User: The target is a 2Fe-2S ferredoxin-type domain-containing protein from Actinomycetota, and the binder is a nanobody.

Target sequence: MSSMVRVTFDPPGLSVDVAPGTTILEAAWAAGVNILATCAGRGTCGNCAVRLLEGEPGRIRPTPKAVLLPKGMYLACLVEVETPITVRARHLVRLPGSSPQ

Starting nanobody: QVQLQESGGGLVQAGGSLTLSCAVSGLTLINAIMGWFRQAPGKEREFVAAIRWFSGRTYYTDSVKGRFTISRDNAKNTVFLQMNSLKPEDTAVYYCAAITRGVFVLPDRLEDYEYWGQGTQVTVSS

Predicted starting complex, target first:
């Protein structure tokens, strides 16, 4: 029995419930949190880095050219969530008209 | 308008291989799940395989694991099902299907798929 997984981004304090196996980056986009992803999910640019604040990172997709990160940080495009998690993005992209109204 | 167009079906002897293709137009696929289902005569349509478009994460029903491989080509908006070591029980009409907001759903539930192709017949002779 699979249930949805809550992913919380702090900041800005937004959450979304997603299917297990969804990447943190996909969850961010579904929650309206604009995490920078210049390498289109290849794991090579490091701009989608998030810090784990609460929970477990889940499954990390093996990618041979992924950048290395400090302990406690993960590439949002490569982490597939399995249990509730709270993360902090290092870079948020502000887009025209993306105000949280 | 949305179109899912399957191709590649046919008649093949047991132990043989086929590759199915599904060309997708009219959808934005970045958050999608693309799936393959099949329906044998007298049976209900059943899940075969799925792929999350962004991550490439794949899912398979147990009876095809190790024999079938789902993949996609981002540039061509096309999903593939490579079917190896085919058995007579794989005989069915195979359908391509899509969920556009895939992060909110599990990939194996037929009722969650929004768009469907017309199907392509695969017949495996003994």
């Amino acid at each position: 029995m699979s249930s949805m997984v809550r992913v919380t981004f702090d900041p800005p304090g937004l959450s979304v419930d997603v299917a297990p196996g969804t990447t943190i980056l996909e969850a961010a986009w579904a929650a309206g949190v604009n995490i920078l992803a210049t390498c289109a999910g290849r794991g090579t640019c490091g701009n989608c880095a998030v810090r784990l604040l609460e929970g477990e990172p889940g499954r990390i997709r093996p990618t041979p050219k992924a950048v290395l990160l400090p302990k406690g940080m993960y590439l949002a495009c490569l982490v597939e969530v399995e249990t509730p998690i709270t993360v902090r993005a290092r870079h948020l992209v502000r887009l025209p008209g993306s105000s949280p109204q | 308008q949305v179109q899912l167009q399957e191709s590649g079906g046919g008649l093949v002897q047991a132990g043989g291989s086929l590759t199915l293709s599904c060309a997708v137009s009219g959808l934005t696929l970045i958050n999608a799940i693309m799936g393959w289902f099949r329906q044998a005569p007298g049976k209900e349509r059943e899940f075969v395989a799925a792929i999350r478009w962004f991550s490439g994460r794949t899912y398979y029903t147990d009876s095809v694991k190790g024999r079938f491989t789902i993949s996609r080509d981002n540039a061509k908006n096309t999903v593939f099902l490579q079917m190896n070591s085919l058995k007579p029980e794989d005989t069915a009409v195979y359908y391509c299907a899509a969920i556009t907001r895939g992060v909110f759903v599990l990939p194996d539930r037929l009722e969650d798929y929004e768009y469907w192709g017309q199907g392509t017949q695969v017949t495996v002779s003994s």

How does this design sit on the target?

Model: With each chain numbered sequentially, rather than by an antibody scheme, Ile30 in CDR1 rests against target Trp29. In CDR2, Phe54 covers target Leu25, Glu26 and Trp29, the Ser55 backbone hydrogen-bonds to target Arg61, and Arg57 forms salt bridges with target Glu80 and Glu82. In CDR3, Val103 makes a backbone-to-backbone hydrogen bond with target Ala19, Phe104 lies against target Val16 and Ala30, and Leu106 meets target Ser2.

All structures and outcomes here are computed predictions, untested by experiment.

User: What do R52E and Y59T do in the first round?

Model: They are predicted to weaken binding. Both CDR2 residues originally skim the target loop around Pro20 and Gly21, and the variant cannot be placed reliably. Reversing a charge near an acidic surface may hurt, as may losing the aromatic ring, but the two effects are not separated.

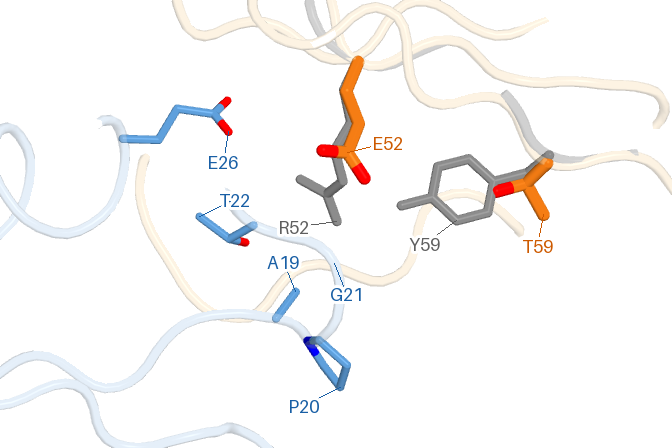
R52E and Y59T are laid onto the earlier pose by target Ala19 to Thr22, with old side chains gray, new ones orange and target residues blue. These views use one predicted model apiece and draw its polar contacts as dashes; the text follows the consensus of the predictions, so the two can differ.

User: What about F54G with R57V?

Model: The modelled interaction gets weaker. Glycine removes the ring that covers target Leu25 and Trp29, while valine cannot form salt bridges with target Glu80 and Glu82. No dependable pose emerges, and either loss could be responsible.

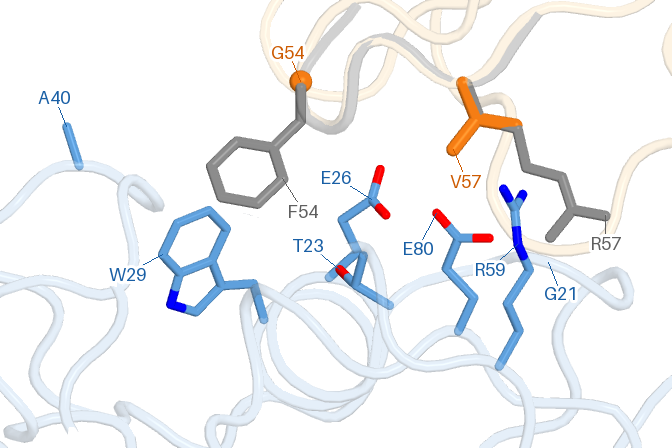
F54G and R57V are overlaid on the earlier pose near target Glu26, Trp29 and Glu80.

User: And S55T with Y59M?

Model: This pair scores below the parent sequence, meaning the best design so far, and its placement is uncertain. Threonine's extra methyl might disturb the backbone bond to target Arg61, while methionine gives up the ring and hydroxyl beside target Pro20.

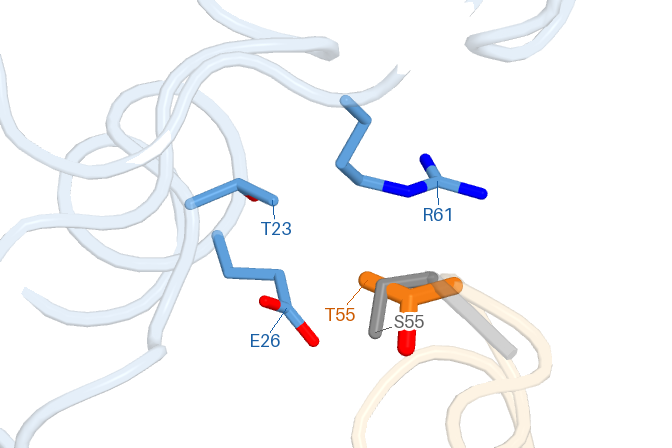
S55T is shown with target Thr23, Glu26 and Arg61.

User: How do R57K and V103I fare?

Model: Predicted binding weakens, with no trustworthy pose. Lysine keeps the charge but may span the two target glutamates less well than arginine. Isoleucine adds bulk where binder Val103 already fits against target Val18, Thr22 and Glu26, so crowding is another possibility.

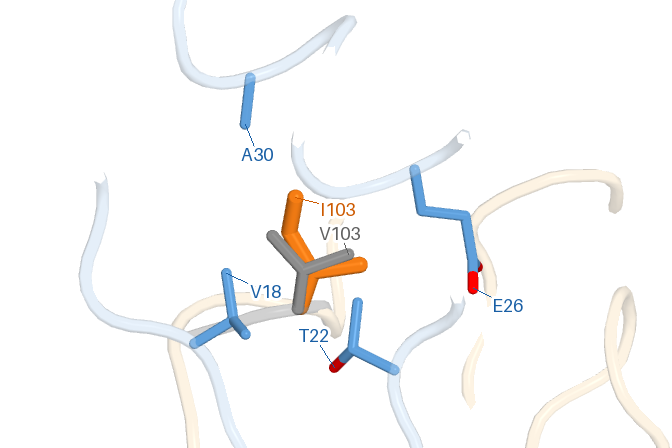
V103I appears among target Val18, Thr22, Glu26 and Ala30.

User: What does I99V do?

Model: It is predicted to strengthen binding and enters the parent sequence. Neither isoleucine nor valine holds a steady target contact at this CDR3 position, so contacts do not explain the gain. A smaller side chain might let the loop settle differently.

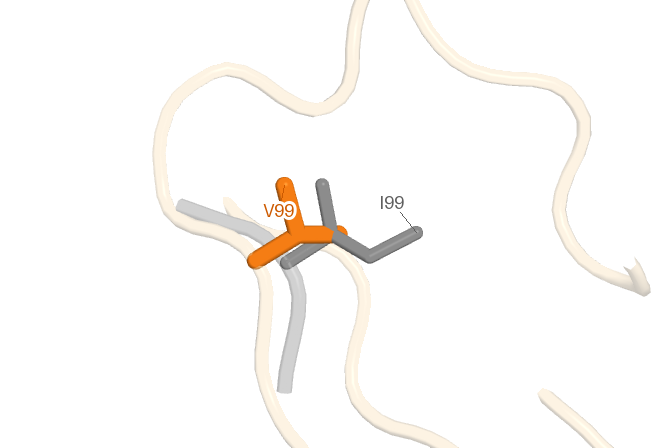
I99V is shown with no target residue close enough to draw.

User: What happens with L106M?

Model: Predicted binding is essentially unchanged, so leucine stays. In the current parent, binder Leu106 only grazes target Ala19 and Pro20. Methionine sits more firmly against both, but binder Arg57 loses its contact with target Gly21, and the changes may cancel.

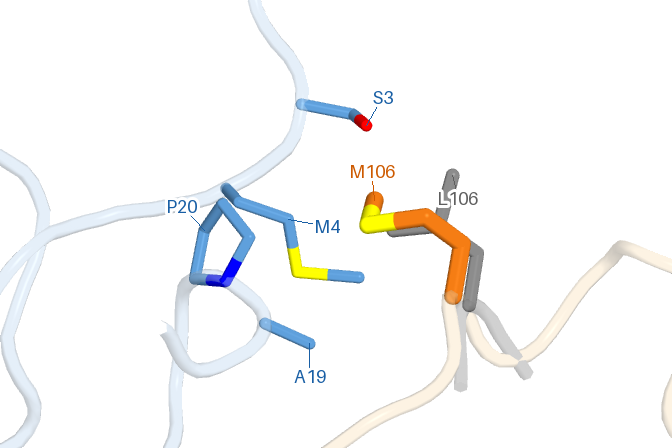
L106M is shown beside target Ser3, Met4, Ala19 and Pro20.

User: How about S55Q and G56S?

Model: Together they score far below the parent sequence. Both sit in CDR2 by target Arg61, which the Ser55 backbone bonds to and Gly56 brushes. Glycine permits backbone shapes that serine disfavors, and glutamine needs more room, so the loop may be distorted, though there is no reliable pose to check.

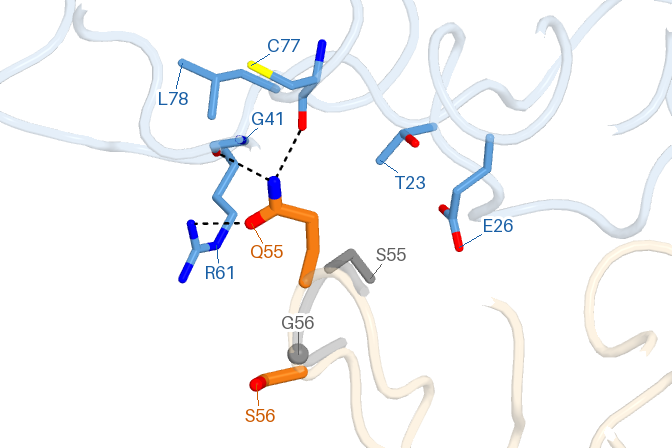
S55Q and G56S appear near target Thr23, Glu26, Arg61 and Cys77.

User: What comes of Y59G with L106I?

Model: The modelled interaction becomes much weaker, and the nanobody has no settled placement. The original contacts are light: binder Tyr59 with target Pro20 and Gly21, and binder Leu106 with target Ala19 and Pro20. They hardly explain so large a drop, though glycine could loosen CDR2, or isoleucine's branching could shift CDR3.

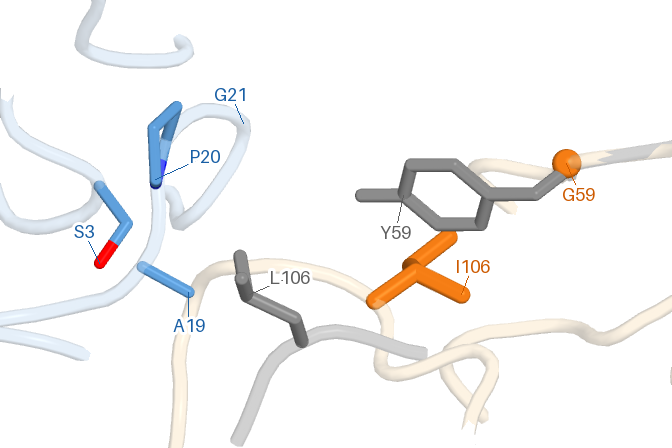
L106I and Y59G are laid onto the earlier pose near target Ala19, Pro20 and Gly21.

User: And V103A with F104I?

Model: This round scores above the parent sequence, and both mutations carry forward. Binder Ala103 gives up valine's packing against target Val18, Thr22 and Glu26 but keeps the backbone bond to Ala19. Binder Ile104 only brushes the patch around target Val16 and Ala30 that phenylalanine covers.

Meanwhile, binder Arg52 gains a hydrogen bond and packing with target Thr22, and binder Tyr59 hydrogen-bonds to the backbone of target Pro20. Smaller CDR3 side chains may let CDR2 seat more closely.

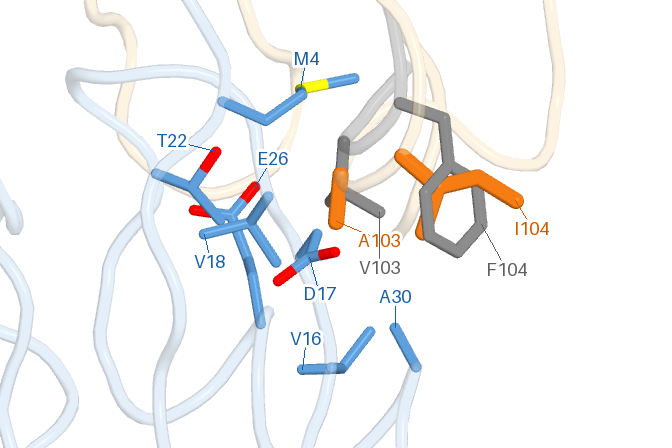
V103A and F104I are shown with target Val16, Val18, Thr22 and Ala30.

User: What do S55E and L106S do?

Model: They are expected to weaken binding sharply, and no pose is convincing. In this parent, binder Leu106 rests on target Met4 and Ala19, a nonpolar contact that serine is poorly suited to replace. Binder Ser55 lies lightly against target Thr23, Glu26 and Arg61, where a glutamate might be repelled by Glu26 despite the nearby arginine.

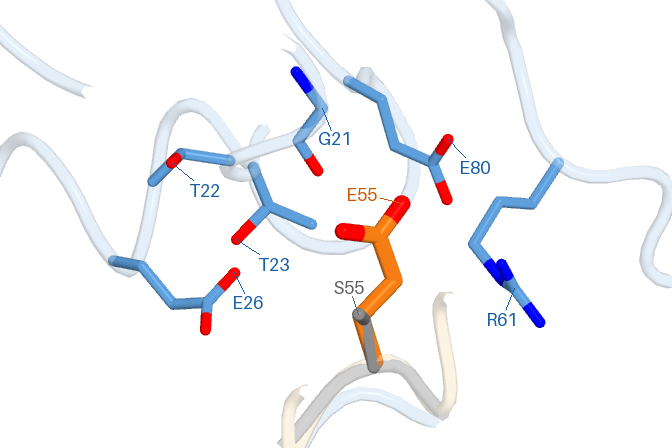
S55E is overlaid on the earlier pose near target Thr23, Glu26, Arg61 and Glu80.

User: What about T100S and L110P?

Model: The modelled interaction gets stronger, and both join the parent sequence. Neither CDR3 position touches the target consistently before or after, but binder Asn31 now lies against target Trp29. An indirect change in loop shape is plausible, though neither mutation can be credited alone.

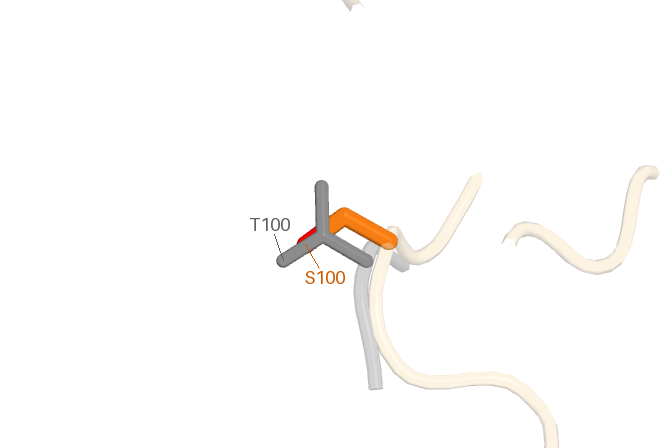
T100S is shown without target residues, as none is near enough.

User: How does L106M fare in this parent?

Model: Here it scores far below the parent sequence and yields no reliable pose. With leucine now seated against target Met4 and Ala19, the longer, more flexible methionine may no longer fit. The same mutation is neutral in the earlier parent, so its effect depends on the surrounding design.

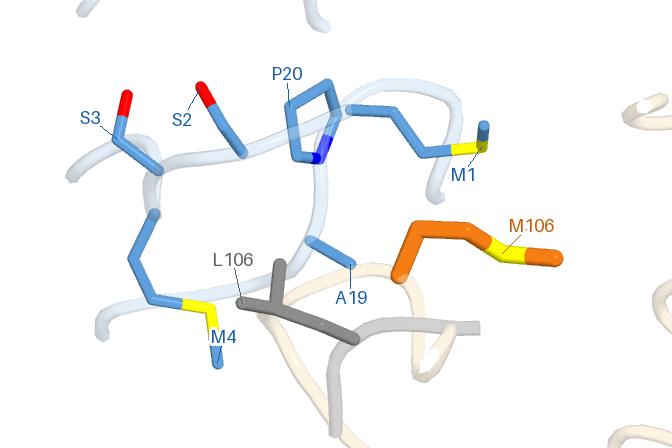
L106M is laid onto the earlier pose beside target Met1 to Met4, Ala19 and Pro20.

User: What is the effect of N31T with D112S?

Model: The pair is predicted to strengthen binding and is kept. In CDR1, Thr31 touches target Trp29 more lightly than asparagine does, and position 112 in CDR3 has no lasting target contact either way. Binder Phe47 also loses its contact with target Met1, so the contacts leave this gain unexplained.

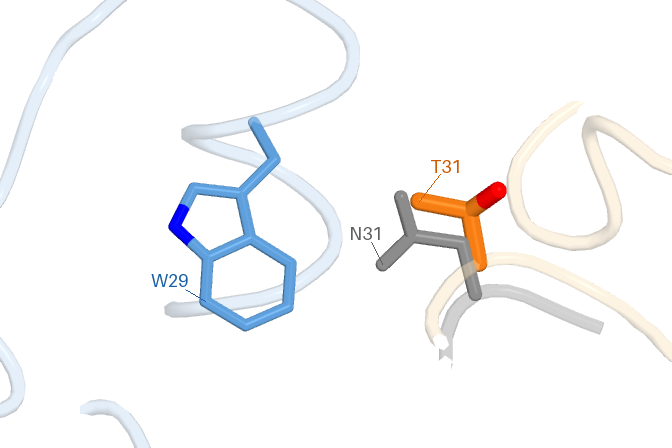
N31T is shown beside target Trp29.

User: And R57N with R101L?

Model: Modelled binding gets weaker. Binder Asn57 still lies against target Glu80 and adds a hydrogen bond to the backbone of target Gly21, but both salt bridges disappear. In CDR3, Leu101 loses arginine's faint contact with target Ala30. The lost charge pairing is a likely cause, though this round does not isolate it.

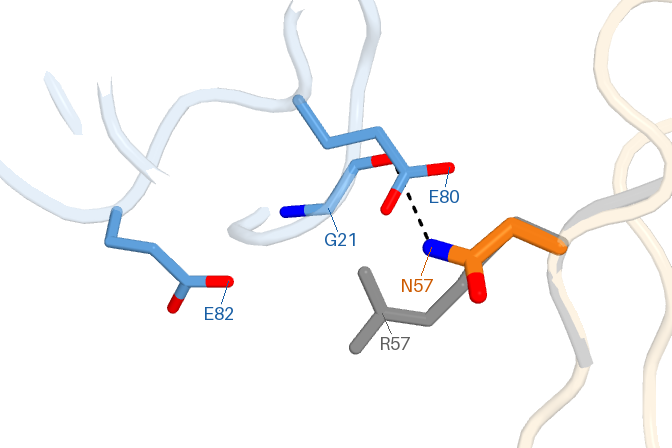
R57N appears with target Gly21, Glu80 and Glu82.

User: How do S55P and I104V turn out?

Model: They are predicted to weaken binding greatly. Binder Pro55 sits against target Thr23 and Arg61, but the backbone hydrogen bond to Arg61 is gone, perhaps because proline constrains the loop. Binder Val104 keeps isoleucine's light contacts. Elsewhere, binder Leu106 loses its packing against target Ala19, and a new salt bridge from binder Arg52 to target Glu26 evidently does not compensate.

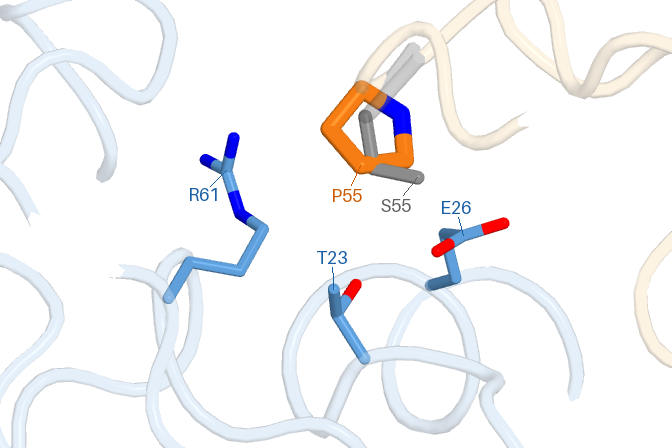
S55P is shown among target Thr23, Glu26 and Arg61.

User: What does I104F do alone?

Model: Restoring phenylalanine scores below the parent sequence. The ring presses against target Val16 and Ala30, which isoleucine only skims, and binder Ala103 gains contact with target Val18. This isolates a preference for isoleucine in this parent despite its lighter packing. The contacts do not show why, though the ring's bulk may strain the overall fit.

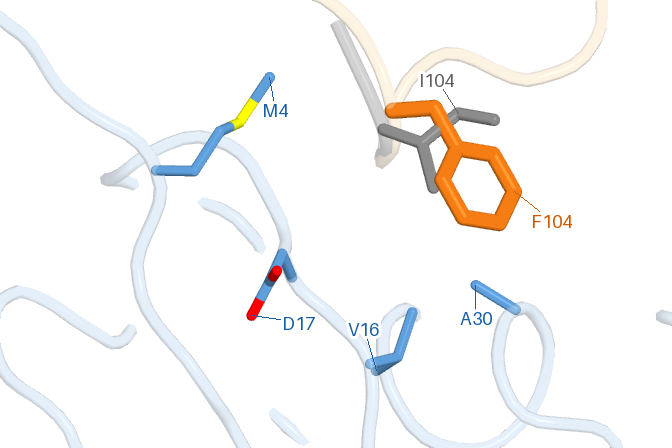
I104F is shown with target Met4, Val16, Asp17 and Ala30.

User: What about F54S and A103R?

Model: The predicted interaction is far weaker, with no well-defined pose. Serine removes the ring nestled among target Leu25, Glu26, Trp29, Gly41 and Cys77. Arginine adds a long, charged side chain where the binder backbone must approach target Ala19. Either could disrupt the interface.

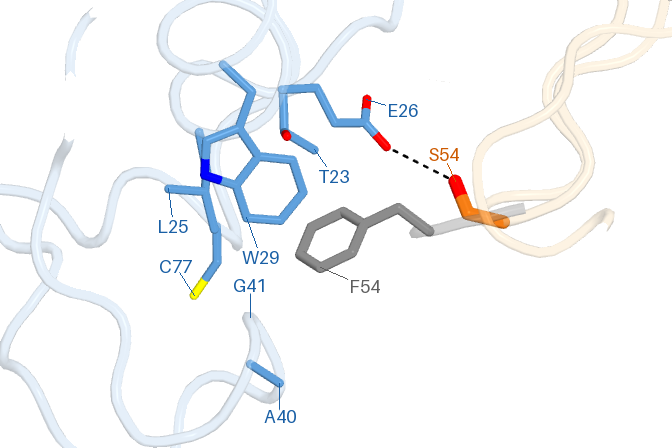
F54S appears among target Leu25, Glu26, Trp29, Gly41 and Cys77.

User: What happens with R57K and V105T?

Model: They score below the parent sequence. Binder Lys57 keeps the salt bridge to target Glu80, loses the one to Glu82, and comes close to the like charge of target Arg59. In CDR3, Thr105 grazes target Met4 and Ala19 just as valine does. The contacts point toward lysine as the cause, without excluding threonine.

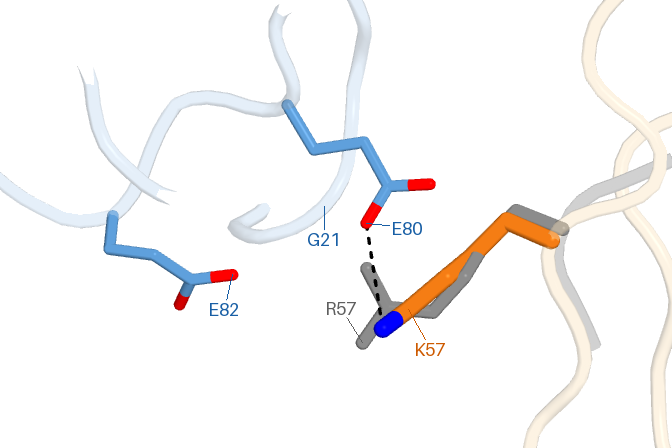
R57K is shown near target Gly21, Glu80 and Glu82.

User: And P107V?

Model: It is predicted to weaken binding. Pro107 in CDR3 lightly touches target Ala19, whereas valine makes no steady contact, and neighboring binder Leu106 also loses its hold on Ala19. Proline's rigidity may help position that leucine.

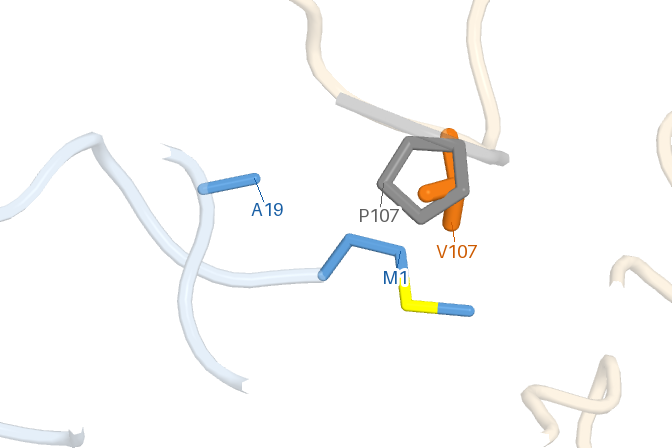
P107V is shown with target Met1 and Ala19.

User: Which design comes out best overall?

Model: It carries N31T, I99V, T100S, V103A, F104I, L110P and D112S. Its predicted binding is far stronger than the starting design's, although the modelled interface is only moderately certain.

Final sequence: QVQLQESGGGLVQAGGSLTLSCAVSGLTLITAIMGWFRQAPGKEREFVAAIRWFSGRTYYTDSVKGRFTISRDNAKNTVFLQMNSLKPEDTAVYYCAAVSRGAIVLPDRPESYEYWGQGTQVTVSS

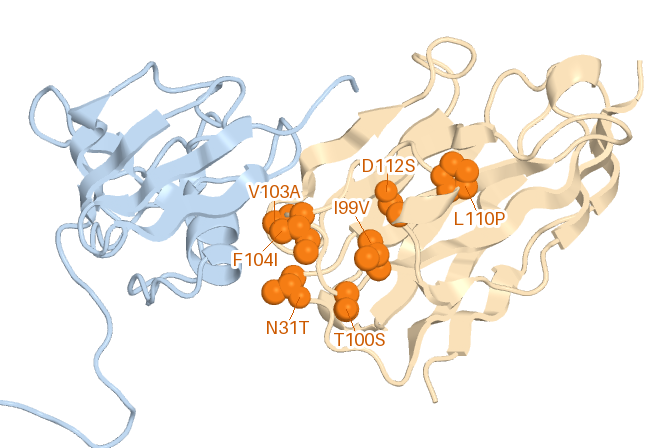
The whole final complex shows the target in pale blue and the binder in pale orange, with side chains that differ from the start as orange spheres.

User: What does this target want from a binder?

Model: The predictions favor an interface carried largely by CDR2. That means an aromatic Phe54 against target Leu25 and Trp29, a small Ser55 whose backbone reaches target Arg61, and Arg57 bridging target Glu80 and Glu82. Binder Arg52 and Tyr59 add hydrogen bonds to target Thr22 and Pro20, while nonpolar Ile30 in CDR1 rests on target Trp29.

In CDR3, they favor a small Ala103 with its backbone bonded to target Ala19, isoleucine over phenylalanine at 104, and Leu106 against target Met4 and Ala19, followed by Pro107. Positions away from the interface, such as binder Val99, can matter too.

The predictions argue against removing the rings at binder positions 54 and 59, replacing Arg52 or Arg57, enlarging or constraining Ser55 and Gly56, adding bulk at 103, or exchanging Leu106 or Pro107. Most of these cautions come from paired mutations, so they are firmest where a single mutation tests them, as with I104F, P107V and L106M in the later parent.